The target was a winged helix-turn-helix domain-containing protein from Nitrososphaerota incertae sedis: MVDKETERRIIQIIKEYNTTSNGITKTEVARIFAERWSTSYTTIWDYIFDLIEIGKIELRKTKKKQSRLFLPE

The starting binder was a nanobody: QVQLQESGGGLVQPGGSLRLSCAASGSSFSENLMGWYRQTPGNQRELVATILSDGYIEYADSLKGRFTISRENAENTVYLQMNSLKPEDTAIYYCKYYAEDYGLNVATYWGQGTQVTVSS

Structure prediction before any mutation:
Amino acid sequence: MVDKETERRIIQIIKEYNTTSNGITKTEVARIFAERWSTSYTTIWDYIFDLIEIGKIELRKTKKKQSRLFLPE
Amino acid sequence: QVQLQESGGGLVQPGGSLRLSCAASGSSFSENLMGWYRQTPGNQRELVATILSDGYIEYADSLKGRFTISRENAENTVYLQMNSLKPEDTAIYYCKYYAEDYGLNVATYWGQGTQVTVSS
């Protein structure tokens, strides 16, 4: 289960990149999060996977062999 | 489905070395994370090291310098080189693979575990 503050922060990062670009990769979210809050990127990868599995964020294919994160509509 | 083939464990004397390997059969359509965890009886699995498909690495702080993680992306294979082994490194070592199914679904997979025993 992802704690609510961590969930909010992940969603915030995704929102920032959904507004003006074609989404953000899992690696980019984890690295930004780790820099902002000094957190293990492996831990954030686990949270990203949990959020995808419960449907709070979506993984969509945007380019050949590349997937990016989006908020559900 | 993803299958993980682990190897390289065994019995070794203190100060010795072992190299673990884990091969994943699966898709490589996007970035993925592979890594090693270890577990002693009565305890939770603890992170040893992880490596992203682009080569970015994280080690558990206490293990930095003695263990080296690497990967070969063409074969979805991750390696753990363990040097200067100590009795406290005795554990079951598990490979973990973060799978992505063609940009639609995700899942994590664990290997069956390989025993590493450091004893004189």

The site centered on the target's helical residues Tyr41, Thr42, Trp45, Asp46 and Phe49, flanked by Lys26, Ser40 and the strand carrying Leu59 to Lys61. The nanobody approached Lys26 with CDR1, Ser40 to Thr42 with CDR2, and Asp46 and Phe49 with CDR3. Numbering is sequential along each chain, without an antibody scheme. All structures and binding effects here were computed, and none has been tested experimentally.

Each round was compared with the parent sequence, the best design up to that point. In the first, predicted binding improved after G103W. Neither residue at this CDR3 position held a steady contact, but the neighboring Tyr102 gained a backbone hydrogen bond to the target's Lys61. Replacing a flexible glycine may have steadied the loop. Trp103 was carried forward.

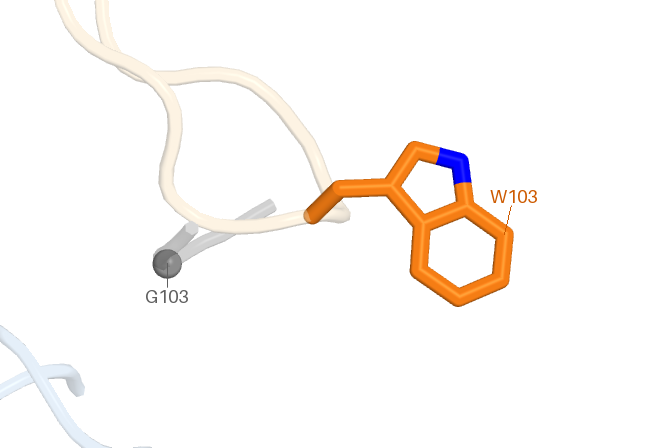
G103W, with the old binder laid onto the new pose and no target residue close enough to draw; close-ups show old side chains in gray, new ones in orange and target residues in blue. Here and below, any dashes link polar atoms that lie close in one sampled model; some don't hold up in repeat predictions, and the text doesn't count them.

The F29N variant's modeled binding paralleled the parent's. In CDR1, Phe29 had rested against the target's Lys61 and Lys65, whereas asparagine made no lasting contact. That packing apparently contributed little, and the parent stayed.

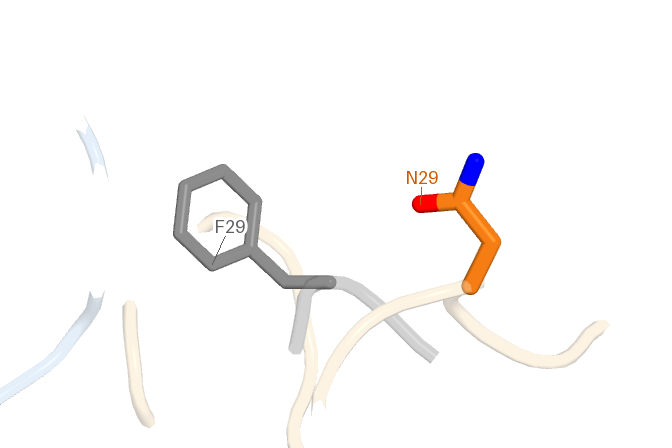
F29N, with the old binder laid onto the new pose and no target residue near enough to draw.

With W103S, binding was likely to be comparable. Serine also stayed clear of the target, while the binder's Glu58 lost its packing against the target's Tyr41. The earlier gain therefore probably owed more to removing glycine than to adding an indole. Trp103 remained.

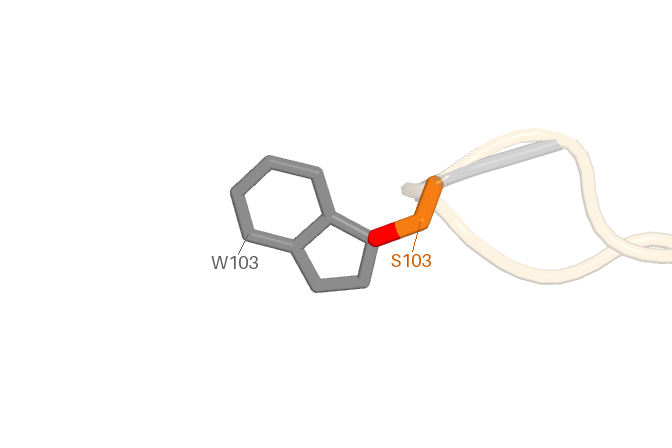
W103S, with no target residue close enough to draw.

Predicted affinity was essentially unaltered by F29E, which was not kept. Glutamate gave up the ring's contacts with the target's Lys61 and Lys65 and formed no steady salt bridge with either. The binder's Tyr102 also lost its backbone bond to Lys61, so that bond alone seemed not to explain the first round.

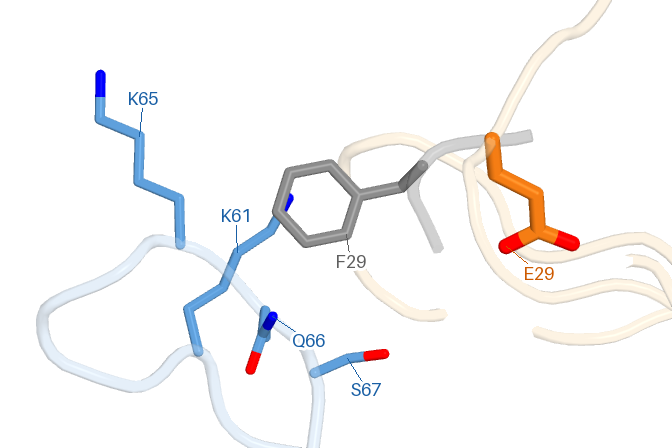
F29E beside the target's Lys61, Lys65, Gln66 and Ser67.

A107L amounted to a large downgrade in predicted binding. Ala107 in CDR3 had only grazed the target's Phe49 and Glu53, and with leucine the complex could not be modeled reliably. There may have been room for only a small side chain.

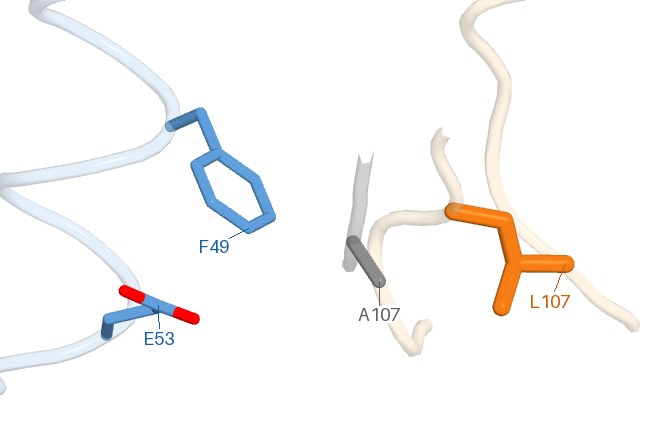
A107L beside the target's Phe49 and Glu53.

Modeled binding deteriorated sharply after I57L/E58D in CDR2. Glu58 had packed against the target's Ser40 and Tyr41 within a hydrogen-bond network that included the backbone of Tyr41 and Thr42. Aspartate, one methylene shorter, kept only the bonds to Ser40 and Thr42. Lost reach was a plausible cause, although position 57 also gave up a faint contact with Tyr41.

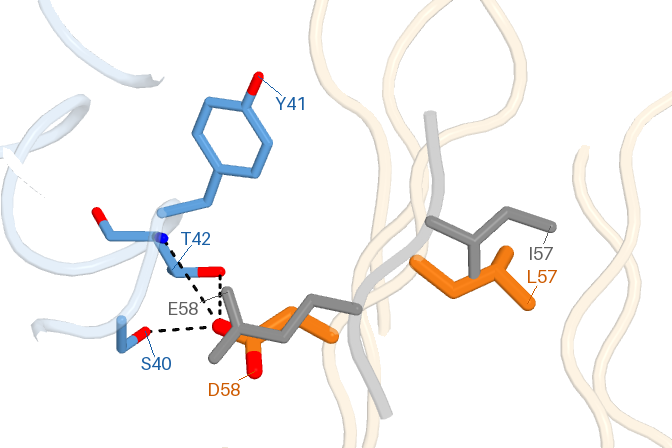
I57L/E58D with the target's Ser40, Tyr41 and Thr42.

The Y98F/V106L variant was predicted to underperform the parent. Without the hydroxyl, CDR3 position 98 still lay against the target's Trp45 and Phe49 but lost its packing and hydrogen bond with Asp46. Leu106 kept the target's Phe49 and traded Ile52 for Leu59, while the binder's Thr108 came off Phe49. Either replacement could have been responsible.

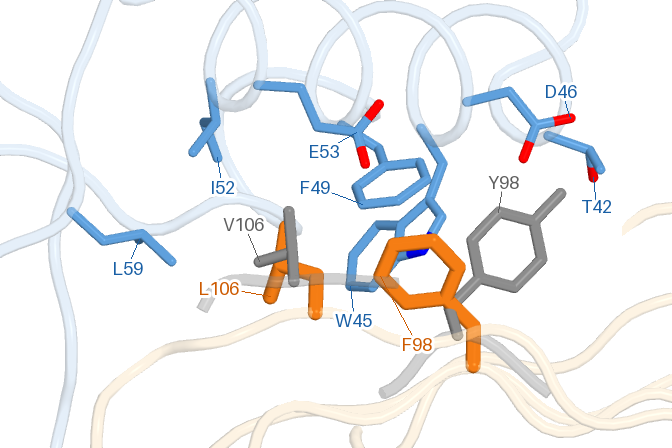
Y98F/V106L among target residues including Trp45, Asp46, Phe49, Ile52 and Leu59.

With S30R/K96A/Y102E, binding was likely to be far poorer, and no dependable pose emerged. Ser30 had hydrogen-bonded to the target's Ser67, Lys96 had formed a salt bridge with its Asp46, and Tyr102 had lain against its Lys61. Alanine could not replace that charge pair, and arginine brought positive charge toward a lysine-rich patch, but the effects could not be separated.

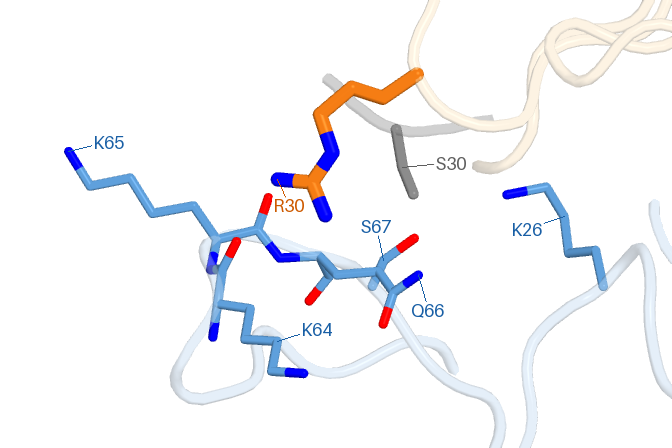
S30R, laid onto the earlier pose, near the target's Lys26 and Lys64 to Ser67.

Predicted affinity was severely compromised by T50M/L104F. Thr50 in CDR2 had hydrogen-bonded to the target's Tyr41 and Thr42, and Leu104 in CDR3 had lain along its Leu59, Arg60 and Lys61. The variant had no reliable pose, perhaps because one or both larger side chains overfilled a close fit.

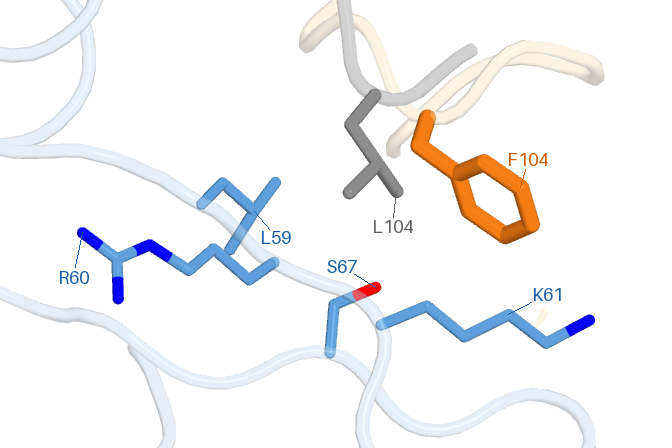
L104F beside the target's Leu59, Arg60, Lys61 and Ser67.

Y56E/E58Y/V106K was a major downgrade in the model, leaving no trustworthy placement. It removed the binder's Tyr56 ring from the target's Arg31 and Tyr41, and the Glu58 carboxylate from Ser40 and Thr42. It also put a charge where Val106 had met the target's hydrophobic Phe49 and Ile52. Any of these could have been costly.

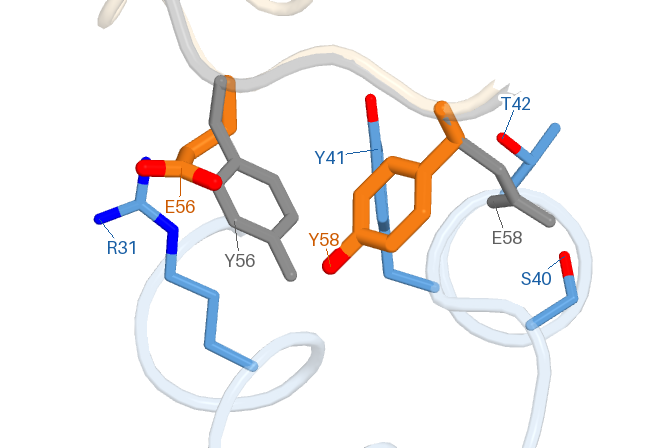
Y56E and E58Y, laid onto the earlier pose, with the target's Arg31, Ser40, Tyr41 and Thr42.

Computed binding deteriorated greatly after L33I/V106W/A107W, again without a credible pose. Leu33 in CDR1 had nestled against the target's Tyr41, Thr42 and Trp45, where isoleucine's branching might have fitted differently. Tryptophans at 106 and 107 may also have crowded the target's Phe49, consistent with the A107L result.

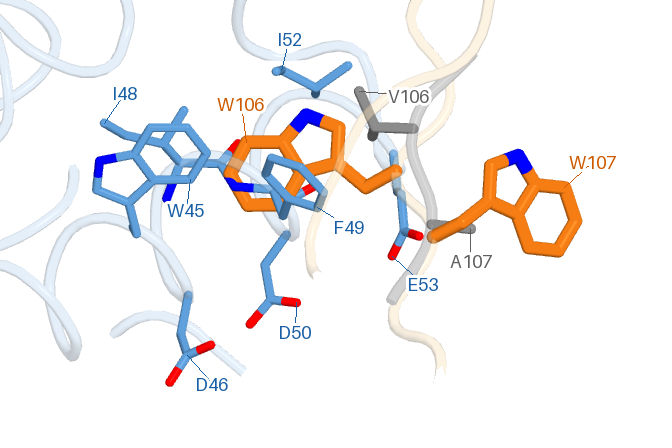
V106W and A107W, laid onto the earlier pose, near target residues including Phe49, Ile52 and Glu53.

The N32S/Y56H variant was predicted to outperform the parent. Ser32 in CDR1 merely brushed the target's Trp45, as asparagine had. His56 kept a ring against the target's Tyr41 but lost the backbone bond to it and the packing on Arg31. These contacts did not explain the gain. Both replacements entered the parent sequence.

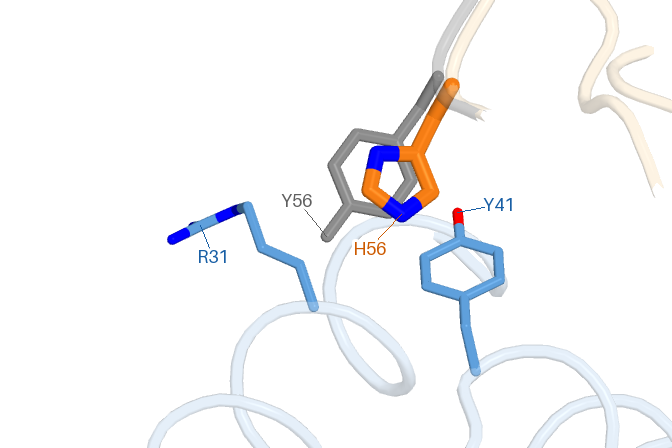
Y56H with the target's Arg31 and Tyr41.

With Y98L/L104G, binding was expected to be poorer. Leu98 retained the target's Trp45 and Phe49 but, like phenylalanine before it, lost Asp46. Glycine at 104 left only glancing contact with the target's Leu59 and Lys61. Both losses were plausible contributors.

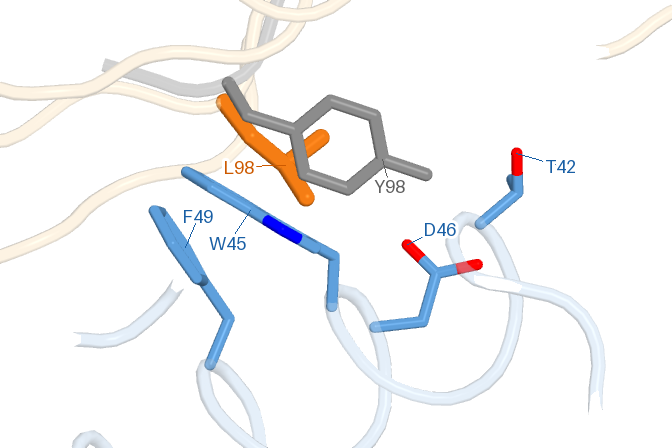
Y98L with the target's Thr42, Trp45, Asp46 and Phe49.

Modeled affinity was compromised by T50I/Y102R. Isoleucine lacked the hydroxyl for bonding to the target's Thr42 and scarcely reached it, and the binder's Glu58 lost its hydrogen bonds to the target's Ser40 and Thr42. Arg102 gave up the backbone bond to the target's Lys61. Thr50 may have helped organize the polar network, though its effect was not isolated.

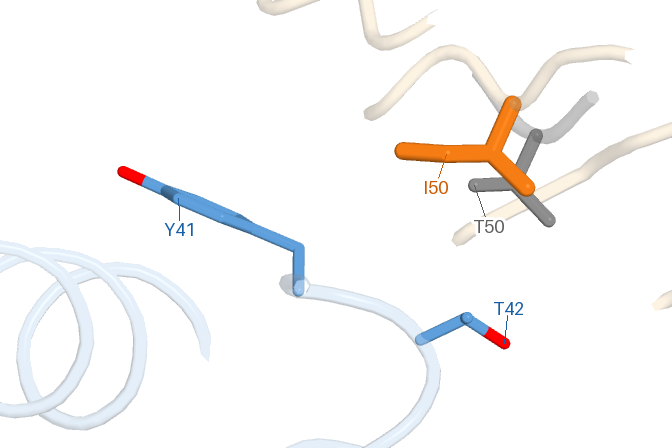
T50I beside the target's Tyr41 and Thr42.

D54L/E58D came out as a steep downgrade in predicted binding, with no reliable pose. Asp54 in CDR2 had made only marginal contact with the target's Thr27, whereas Glu58 had been closely engaged with its Ser40 to Thr42. This second setback involving Asp58 suggested that glutamate's length mattered, although leucine could have contributed.

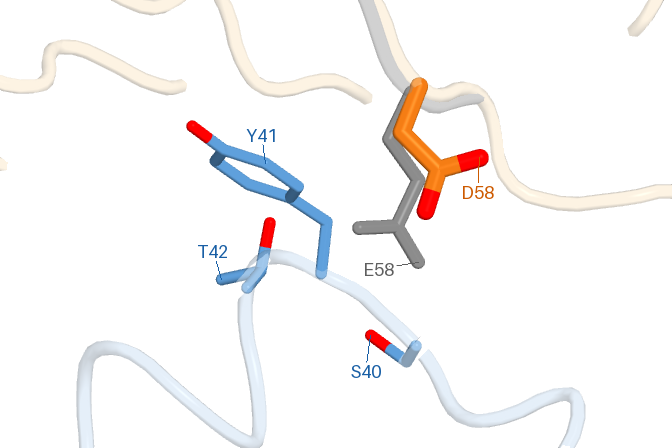
E58D, laid onto the earlier pose, with the target's Ser40, Tyr41 and Thr42.

Predicted binding deteriorated markedly after Y98H alone. Histidine still packed against the target's Trp45, Asp46 and Phe49, kept a hydrogen bond to Asp46 and added a backbone bond to Trp45. A bond to Asp46 was evidently insufficient. The binder's Thr108 lost the target's Phe49, as in the other position 98 variants, hinting that tyrosine's size and hydroxyl together set the local fit.

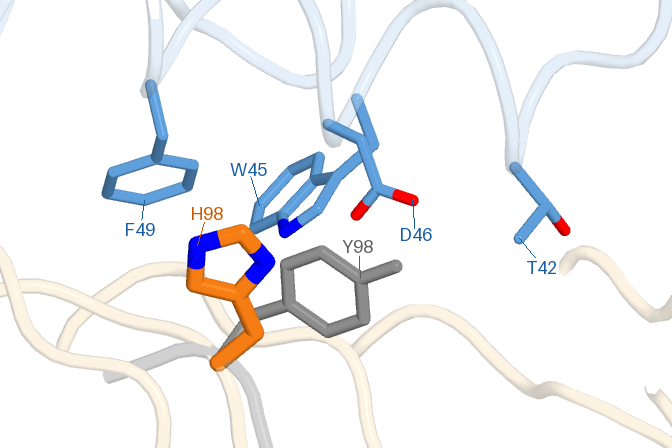
Y98H with the target's Thr42, Trp45, Asp46 and Phe49.

In the model, the E31S/T50Q/T108L variant fell far short of the parent. Glu31 in CDR1 had formed a salt bridge with the target's Lys26 and hydrogen-bonded to its Thr27, while serine only touched Trp45. Gln50 packed against the target's Thr42 without a hydrogen bond, and Leu108 left its Phe49. The whole binder shifted, possibly because its polar anchors were gone.

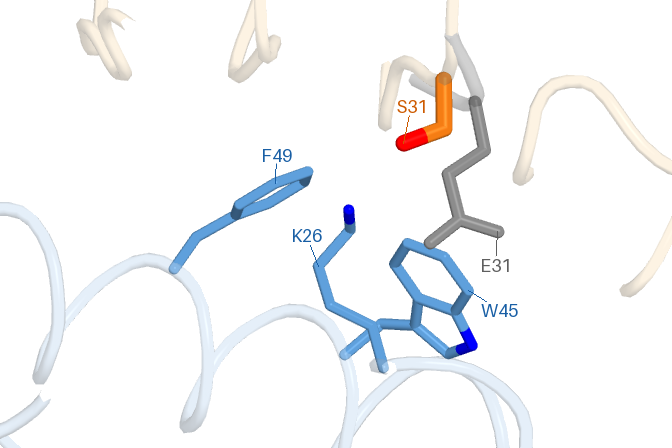
E31S, with the old binder laid onto the new pose, near the target's Lys26, Trp45 and Phe49.

With S32Y/E100L/T108D, binding was likely to be much poorer, and the binder could not be placed with confidence. Leucine removed the CDR3 carboxylate that had paired with the target's Lys26 and hydrogen-bonded to its Ser67. Tyr32 added bulk near the target's Trp45, and Asp108 put charge where threonine had met Phe49. Each was a possible liability.

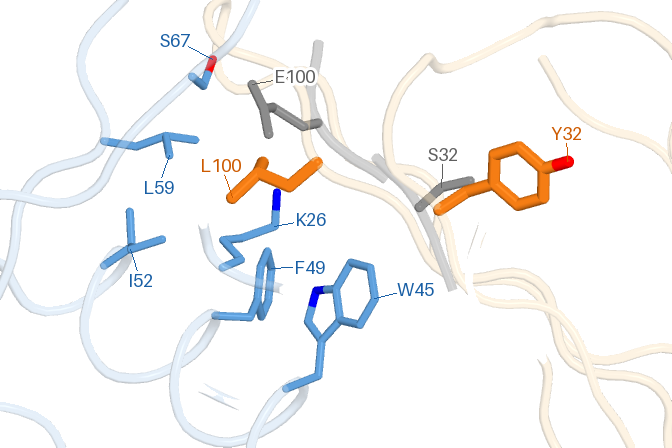
S32Y and E100L, with target residues including Lys26, Trp45, Phe49 and Ser67.

Predicted affinity improved with M34R/L52D/H56Y. Leu52 in CDR2 had packed against the target's Thr27, Tyr41 and Trp45; aspartate kept only Tyr41 but added a hydrogen bond to it. The restored Tyr56 lay against Tyr41 and regained the target's Arg31, while position 34 made no steady contact before or after. The binder's Glu31 also rearranged, losing its hydrogen bonds to the target's Thr27 and gaining a backbone bond to Lys26. Better complementarity around Tyr41 may have helped, but no single replacement could be credited. All three were kept.

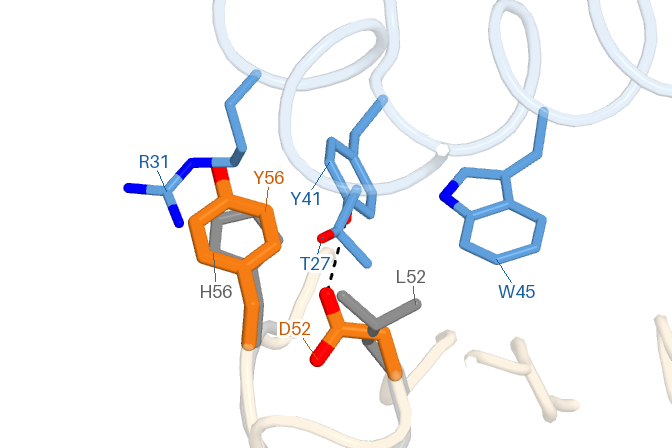
L52D and H56Y with the target's Thr27, Arg31, Tyr41 and Trp45.

This was the best design overall, with a confidently modeled interface and far better predicted binding than the start. It differed from the starting nanobody by N32S/M34R/L52D/G103W: QVQLQESGGGLVQPGGSLRLSCAASGSSFSESLRGWYRQTPGNQRELVATIDSDGYIEYADSLKGRFTISRENAENTVYLQMNSLKPEDTAIYYCKYYAEDYWLNVATYWGQGTQVTVSS

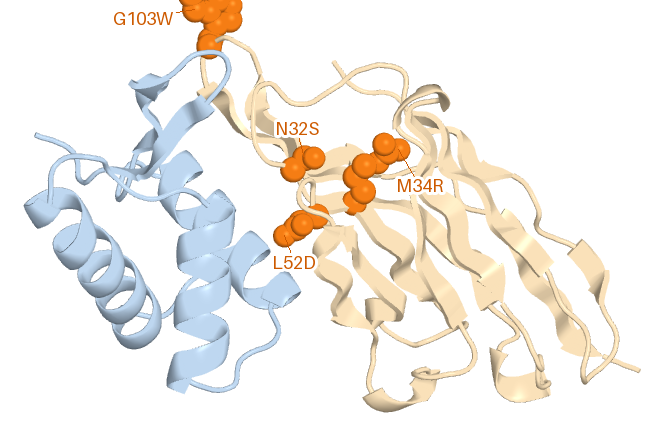
The final complex, with the target in pale blue, the binder in pale orange and side chains that differ from the start as orange spheres.

For this target, the predictions favored a hydrophobic center bordered by well-placed polar groups. The clearest preference was for the binder's Tyr98, spanning the target's Trp45, Asp46 and Phe49. Around it, they favored keeping moderately sized aliphatic side chains: Leu33 against the target's Trp45, Val106 against its Phe49 and Ile52, and Leu104 along its strand, with Thr108 also on Phe49 and a small alanine at 107.

At the border, the favored designs met the target's Ser40 to Thr42 with a full-length Glu58 and the small hydroxyl side chain of Thr50, and its Tyr41 with Asp52 and an aromatic ring at 56. The binder's Glu31 and Glu100 paired with the target's Lys26, and its Lys96 with the target's Asp46. Most of these preferences came from combined replacements and were correspondingly tentative. Position 29 tolerated polar residues, and 103 did better with tryptophan or serine than with glycine. The predictions argued against replacing Tyr98, shortening Glu58, removing the charge pairs or adding bulk at 50, 106 and 107.